Fitting a Small Binder to an Aromatic and Basic Protein Surface

A binding site that mixes greasy and charged patches sets a hard chemical problem. The site studied here has broad aromatic rings and aliphatic side chains that are best covered by apolar groups, yet lysines and arginines stand among them, and these favor acidic partners or the flat face of a ring. It also has strand segments whose backbone can pair with a binder's backbone. A good binder must meet all three demands at once.

The target is a PD-(D/E)XK nuclease-like domain-containing protein from Bradyrhizobium, and the binder is a single chain of 76 residues. Every structure and every binding outcome described here comes from a prediction model, not from an experiment.

Target sequence: MLGGSPERSLIWKDPRGFWKKARPDEIPNDSGDFVDLKSTNSVLYRDTQRSIIDYGYHQQGAMVMEGARALGIPASSFTLLWVESKRPHCVRAQTLKDEDLARGAALNELAAKTFWQCFQSGVWPGPGDDRADAEYVDLPDWYRQSVDDRIKLELREAA

Starting binder sequence: GVSEETTSKFGDITFLRVKTDSGRIVVFFNPNAKKFTPEEIEAAKALAADDDDDDVITDDPDDPFDDPNAPWFVAV

Co-folded model of the target and the binder:
Amino acid sequence: MLGGSPERSLIWKDPRGFWKKARPDEIPNDSGDFVDLKSTNSVLYRDTQRSIIDYGYHQQGAMVMEGARALGIPASSFTLLWVESKRPHCVRAQTLKDEDLARGAALNELAAKTFWQCFQSGVWPGPGDDRADAEYVDLPDWYRQSVDDRIKLELREAA
Amino acid sequence: GVSEETTSKFGDITFLRVKTDSGRIVVFFNPNAKKFTPEEIEAAKALAADDDDDDVITDDPDDPFDDPNAPWFVAV
Repeated sequence: MLGGSPERSLIWKDPRGFWKKARPDEIPNDSGDFVDLKSTNSVLYRDTQRSIIDYGYHQQGAMVMEGARALGIPASSFTLLWVESKRPHCVRAQTLKDEDLARGAALNELAAKTFWQCFQSGVWPGPGDDRADAEYVDLPDWYRQSVDDRIKLELREAA
Repeated sequence: GVSEETTSKFGDITFLRVKTDSGRIVVFFNPNAKKFTPEEIEAAKALAADDDDDDVITDDPDDPFDDPNAPWFVAV
């Protein structure tokens, strides 16, 4: 089994002066090998990749590793233990690579910087920057190209 | 409990700000800039209201729960 302490909160202070918190499923004894249990519809490799991206599990892992290191707890790896929610409940263990944990940490730092700026200024804008006037919107390049290609084809065939 | 909650967005980053009955401000972020689901909002509110009578690991002599002006930043 995992051999660590069950769900305990890690609380540490960011150098900018605010508190950070993470609650890993367990804290490993001395190995520094964190394991987090995740329920999923599918343990197929591509579906696990999508779930990591969609739910930010590399960011979650990076936050846990940061907290552990700030508190002097060994932190070597972060592993997702997937369990399918439907029978026969297939399982799969996947350790995030250091470079992807670093990407998660970079995204966390961007969010932390943005949070701190909002907190210090007291300004927390909504999705549209709280603008009253309309903005222009661009449709995605893939859609624009597909329409352009279709029209070119249909115009050629009509000639 | 929780006295209020508010959503804010900066580009691809979405924040959920929760103010507890004790006056603490806990800010959660969604790494994929997606809208917080009702389930995620309820989990965040529970986490923010959790005084955590269980074991807490911290080496800072200041009590983080006693300073209402020290905000919290939590990844969802």

In the starting model, the binder's Phe73 lies among the target's Phe18, Met63 and Phe115, while its backbone pairs with that of the target's Trp19. Each mutant below is compared with the working design, the best binder found so far.

The first mutant carries two substitutions, Arg17→Met and Ile57→Ser. Predicted binding is weaker, and the working design stands. Arg17, on strand 2, lies against the target's Trp124. Ile57, in a loop, covers the target's Arg8, Leu10, Leu71 and Ile73, and its backbone pairs with Ser9 and Ile11. The mutant's pose is too uncertain to read new contacts. Small, polar serine probably covers the aliphatic patch poorly, but the pair does not separate the two effects.

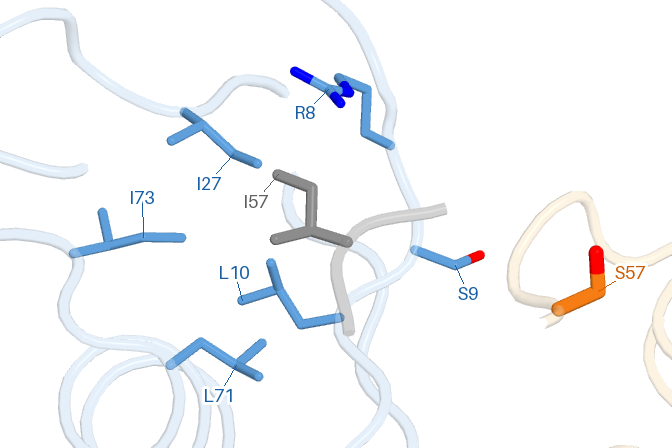
Ile57→Ser laid onto the earlier design's pose, with the old side chain gray, the new one orange and the target's residues, including Arg8, Leu10, Leu71 and Ile73, blue. The close-ups each come from a single predicted structure, whose polar contacts are dashed; only those that persist from model to model count as bonds in the text.

The next mutant has one substitution, Arg17→Tyr. The calculation finds it about equal to the working design, which is kept. Tyr17 still rests on the target's Trp124, so an aromatic ring seems able to replace arginine's long chain there. Around it, the binder's Ser8 and Phe15 lose their contacts with Trp124, while Leu47 gains one with the target's Arg23.

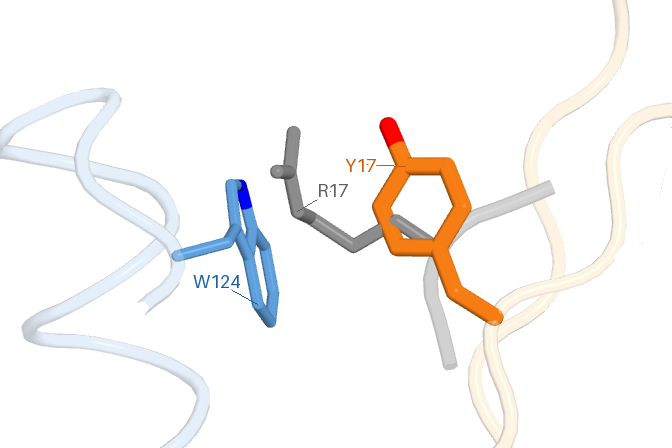
Arg17→Tyr beside the target's Trp124.

Another mutant pairs Lys34→Met with Asp59→Tyr. It is disfavored by the calculation and set aside. Lys34 forms a salt bridge with the target's Asp54, whereas Asp59 only grazes the target's Ala70 and Leu71. No reliable pose shows what replaces these contacts. Methionine has no charge to offer Asp54, which may contribute, though the tyrosine could equally be at fault.

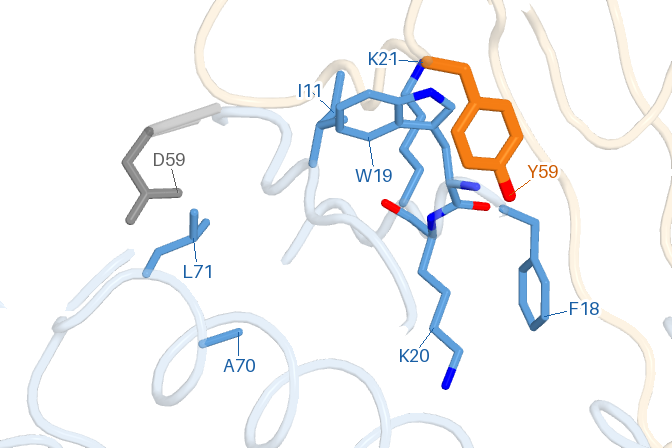
Asp59→Tyr laid onto the earlier design's pose, near the target's Trp19, Ala70 and Leu71.

The next mutant carries Trp72→Phe, on strand 4. Predicted binding is stronger, and this becomes the working design. Both rings lie on the target's Ile11, Trp19 and Lys21, so the smaller one appears sufficient. The contacts do not explain why it is better: elsewhere, the binder's Phe29 loses Met63 and its Ile57 loses Leu71.

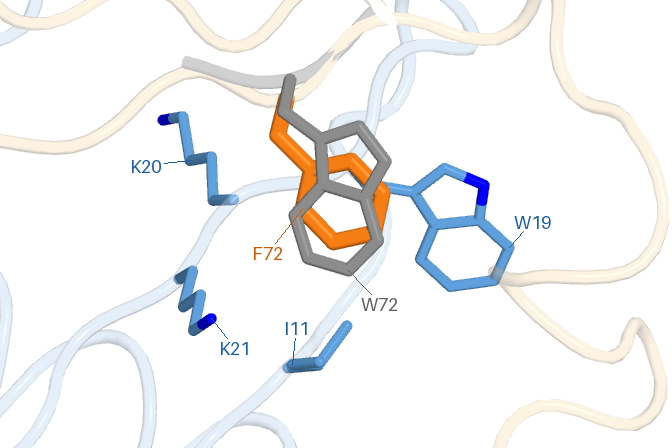
Trp72→Phe against the target's Ile11, Trp19 and Lys21.

Then come Leu47→Glu and Phe73→Gly together. Predicted binding is far weaker, and the mutant is dropped. Leu47, on helix 1, covers the target's Lys21 and Arg23. Phe73 fills a pocket formed by the target's Phe18, Lys20, Met63, Ala111, Ala112 and Phe115. The mutant has no dependable pose. Glycine has no side chain to fill that pocket, a likely cause of much of the loss, although the change at 47 is not ruled out.

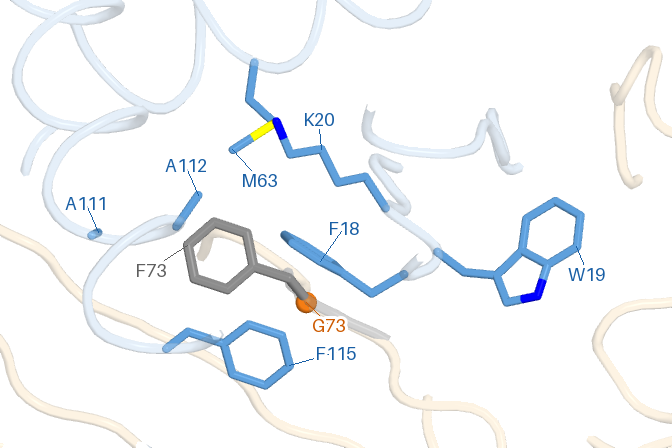
Phe73→Gly at the pocket lined by the target's Phe18, Met63, Ala111 and Phe115.

A further mutant joins Arg17→Val and Asp59→Tyr. It is disfavored by the calculation, so the working design stays. Val17 still touches the target's Trp124, and Tyr59 now lies on the target's Trp19, a contact Asp59 lacks. The listed contacts therefore do not account for the loss, and neither substitution can be singled out.

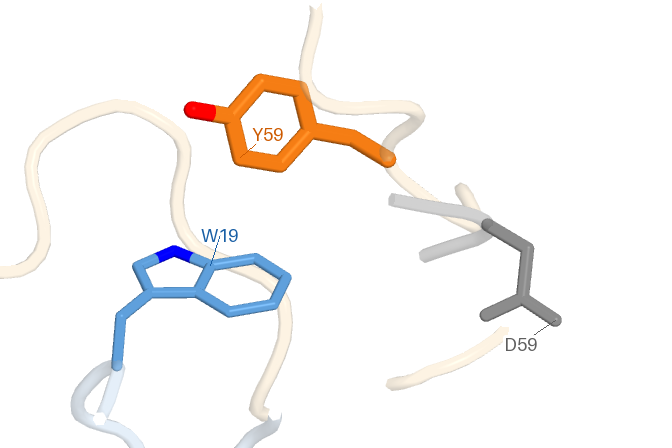
Asp59→Tyr beside the target's Trp19, with the old binder laid onto the new pose.

The next substitution is Ala75→Met, near the binder's C-terminus. The calculation favors it, and it is carried forward. Ala75 touches the target's Met63; Met75 lies on Gln59 and Gln60 instead, probably because its longer chain reaches farther. The binder's Ile25 also gains Phe119 and its Phe29 gains Met63. These gains accompany losses, including the salt bridge between the binder's Asp62 and the target's Lys13.

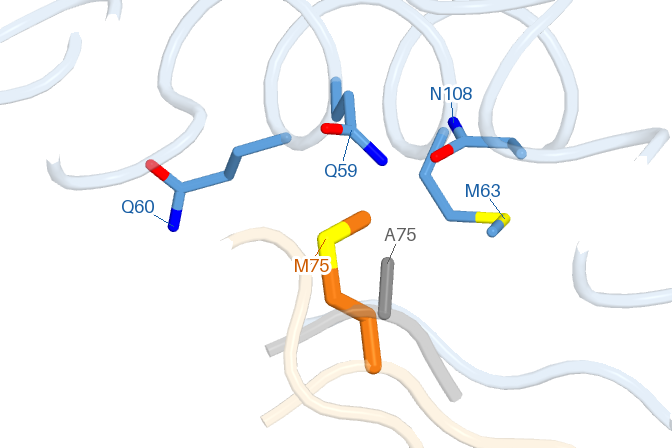
Ala75→Met near the target's Gln59, Gln60 and Met63.

At loop position 31, the next mutant carries Pro31→Ala. Predicted binding is essentially unchanged, and the working design is retained. Proline touches the target's Gly56, while alanine touches the neighboring Tyr55. Both are small contacts, which may be why the exchange matters little. The binder's Met75 also picks up Gly56.

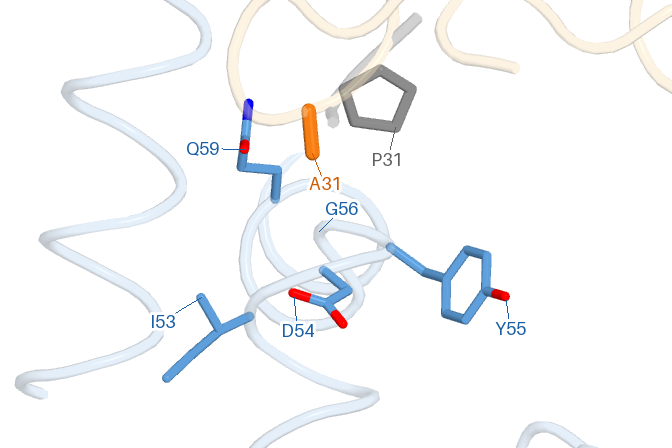
Pro31→Ala near the target's Tyr55 and Gly56.

Another mutant combines Pro31→His with Ala70→Ile, both in binder loops. Predicted binding is stronger, and both substitutions enter the working design. His31 hydrogen-bonds to the target's Gln59 and to the backbone of Leu107, which it also covers. The binder's Ala70 merely brushes the target's Gly17 and Trp19, while Ile70 sits firmly on Trp19. The salt bridge from Asp62 to the target's Lys13 returns. Extra apolar surface on Trp19 is a plausible benefit, but this pair cannot divide the credit.

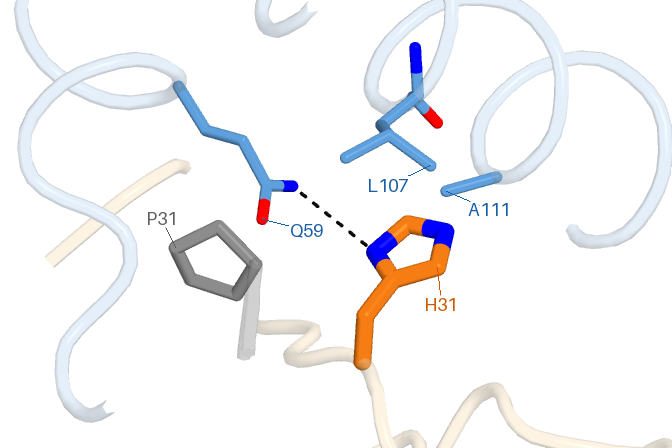
Pro31→His near the target's Gln59 and Leu107, with the old binder laid onto the new pose.

The next mutant carries Phe10→Leu, on strand 1. The calculation ranks it level with the working design, which does not change. Both side chains cover the target's Thr114 and Pro125, so apolar bulk seems to matter more here than an aromatic ring.

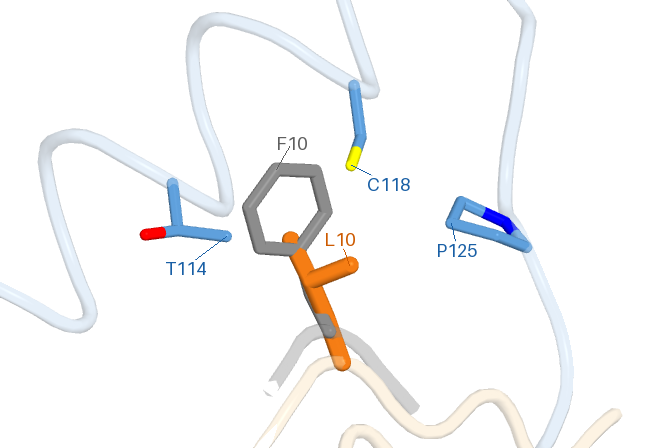
Phe10→Leu against the target's Thr114 and Pro125.

Nearby on the same strand, Thr7→Met is tried. Predicted binding does not shift noticeably, and the substitution is not kept. Neither side chain has a lasting contact with the target, which is consistent with the flat result.

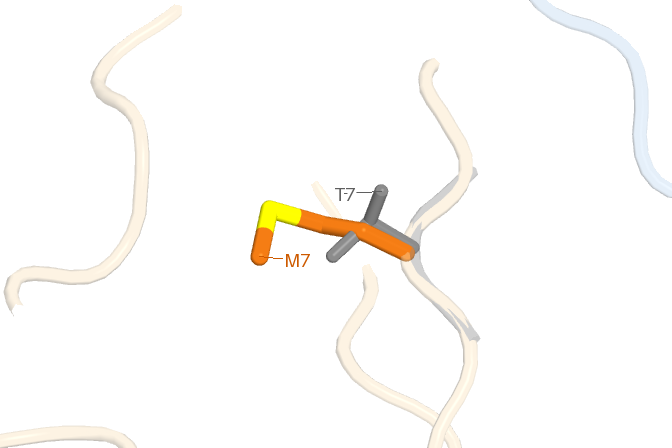
Thr7→Met, with no target residue close enough to be drawn.

The next mutant carries His31→Pro and Lys35→Glu. It comes out about even with the working design, which keeps His31 and Lys35. Pro31 gives up the contacts with Gln59 and Leu107 and returns to the target's Gly56; Glu35 just grazes Pro127. Histidine's hydrogen bonds may therefore add little, unless the glutamate makes up for their loss.

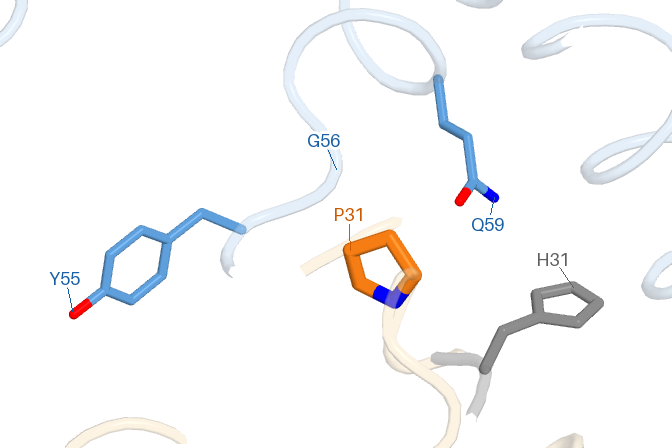
His31→Pro near the target's Gly56 and Gln59, with the old binder laid onto the new pose.

Position 70 is then tested alone with Ile70→Asn. Predicted binding is weaker, and Ile70 stays. Asn70 hydrogen-bonds to the backbone of the target's Gly17 but gives up the contact with Trp19. One polar contact apparently does not repay the lost apolar cover.

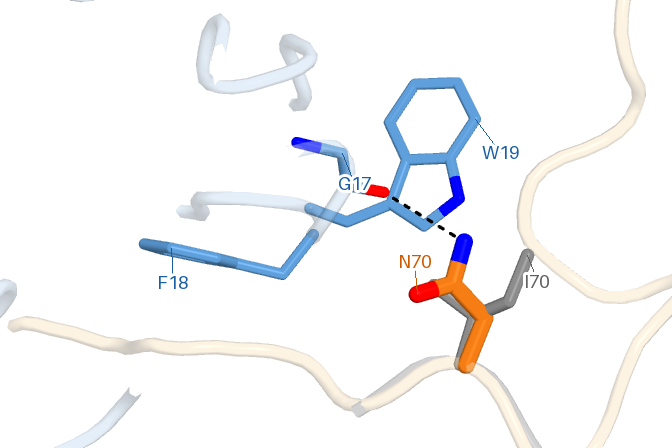
Ile70→Asn near the target's Gly17 and Trp19.

In the loop after strand 3, the next mutant carries Ala33→Gly. The calculation sees no real difference, and the working design stands. Neither residue has a stable contact with the target. The binder's Phe10 gains Cys118 and its Phe15 gains Ala111, without visible benefit.

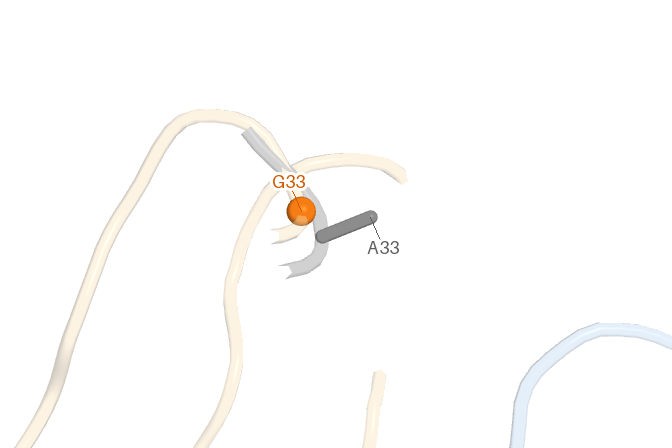
Ala33→Gly, with no target residue close enough to be drawn.

Another mutant pairs Phe15→Val with Met75→Leu. It is strongly disfavored by the calculation and rejected. Phe15 lies against the target's Thr114, Phe115 and Trp124; Val15 holds none of them steadily. Leu75 keeps Gln59 and Gln60 but loses Met63, and His31 loses its hydrogen bond to Gln59. Valine is probably too small to span the aromatic patch, though leucine's share remains unknown.

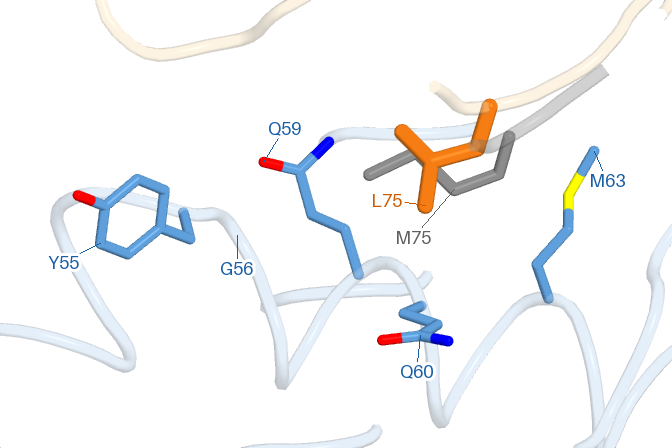
Met75→Leu near the target's Gln59, Gln60 and Met63.

Position 70 is revisited with Ile70→Tyr. Predicted binding is weaker, and isoleucine is kept. Tyr70 touches both Gly17 and Trp19 of the target, so lost contact at this position is not the problem. The larger ring may disturb its surroundings: the binder's Asp62 loses both its salt bridge with Lys13 and its contact with Trp19.

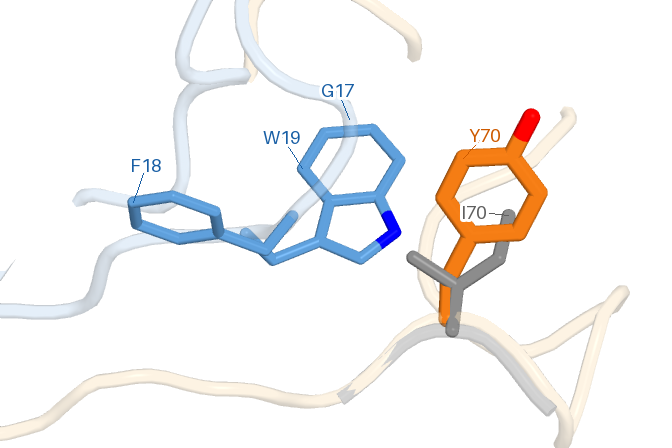
Ile70→Tyr against the target's Gly17 and Trp19.

The next mutant carries Asn69→Ala and Val74→Leu. Predicted binding is stronger, and both substitutions join the working design. Position 69 only skims the target's Phe119 before and after, and position 74 covers Lys21 in both cases. Leucine's added bulk may help, but the contacts do not show it: Phe73 loses a backbone hydrogen bond to Lys21, and Met75 loses Met63.

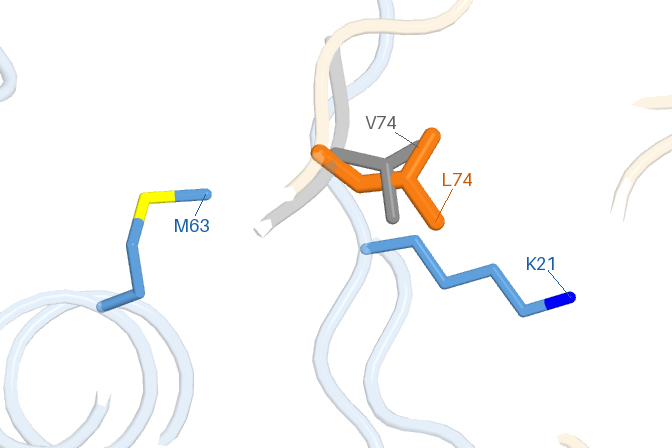
Val74→Leu near the target's Lys21 and Met63.

This last mutant is the overall best. Its predicted binding is far stronger than the starting design's, and it carries His31, Ala69, Ile70, Phe72, Leu74 and Met75.

Final binder sequence: GVSEETTSKFGDITFLRVKTDSGRIVVFFNHNAKKFTPEEIEAAKALAADDDDDDVITDDPDDPFDDPAIPFFLMV

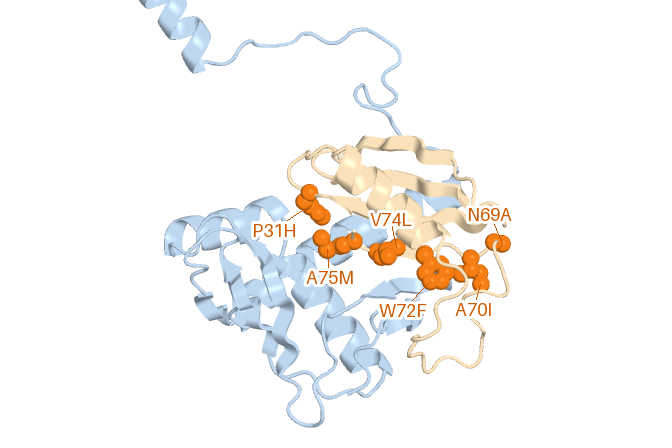
The whole final complex, with the target pale blue, the binder pale orange and the side chains that differ from the start shown as orange spheres.

What does this target want from a binder? The predictions favor an apolar, partly aromatic surface along the binder's last strand and the loop before it. Position 72 does best with phenylalanine, which outranks tryptophan. Position 70 wants isoleucine: asparagine and tyrosine are each worse when tried alone. Position 75 prefers methionine to alanine, which points to a long, flexible side chain near Gln59 and Gln60. Alanine at 69 and leucine at 74 help as a pair, with their shares unresolved.

Large aromatic residues at 15 and 73 and isoleucine at 57 look important, because replacing them with smaller residues accompanies weaker predicted binding, but each was changed alongside another residue. The same doubt covers Lys34, which faces the target's Asp54. Position 17 accepts arginine or tyrosine against Trp124, while methionine and valine appear only in weaker pairs. Position 10 accepts phenylalanine or leucine. Positions 7 and 33 tolerate change, and 31 appears tolerant too, since proline and alanine rank alike and histidine's value is unproven.

The binder's acids at 50 and 62 face the target's Arg23 and Lys13, a sensible match of charge that no substitution here tests. What the predictions advise against is trading apolar cover on Trp19 for a lone polar contact, emptying the pocket around Phe73, and placing tyrosine at 59, which appears in two weaker mutants, though never alone.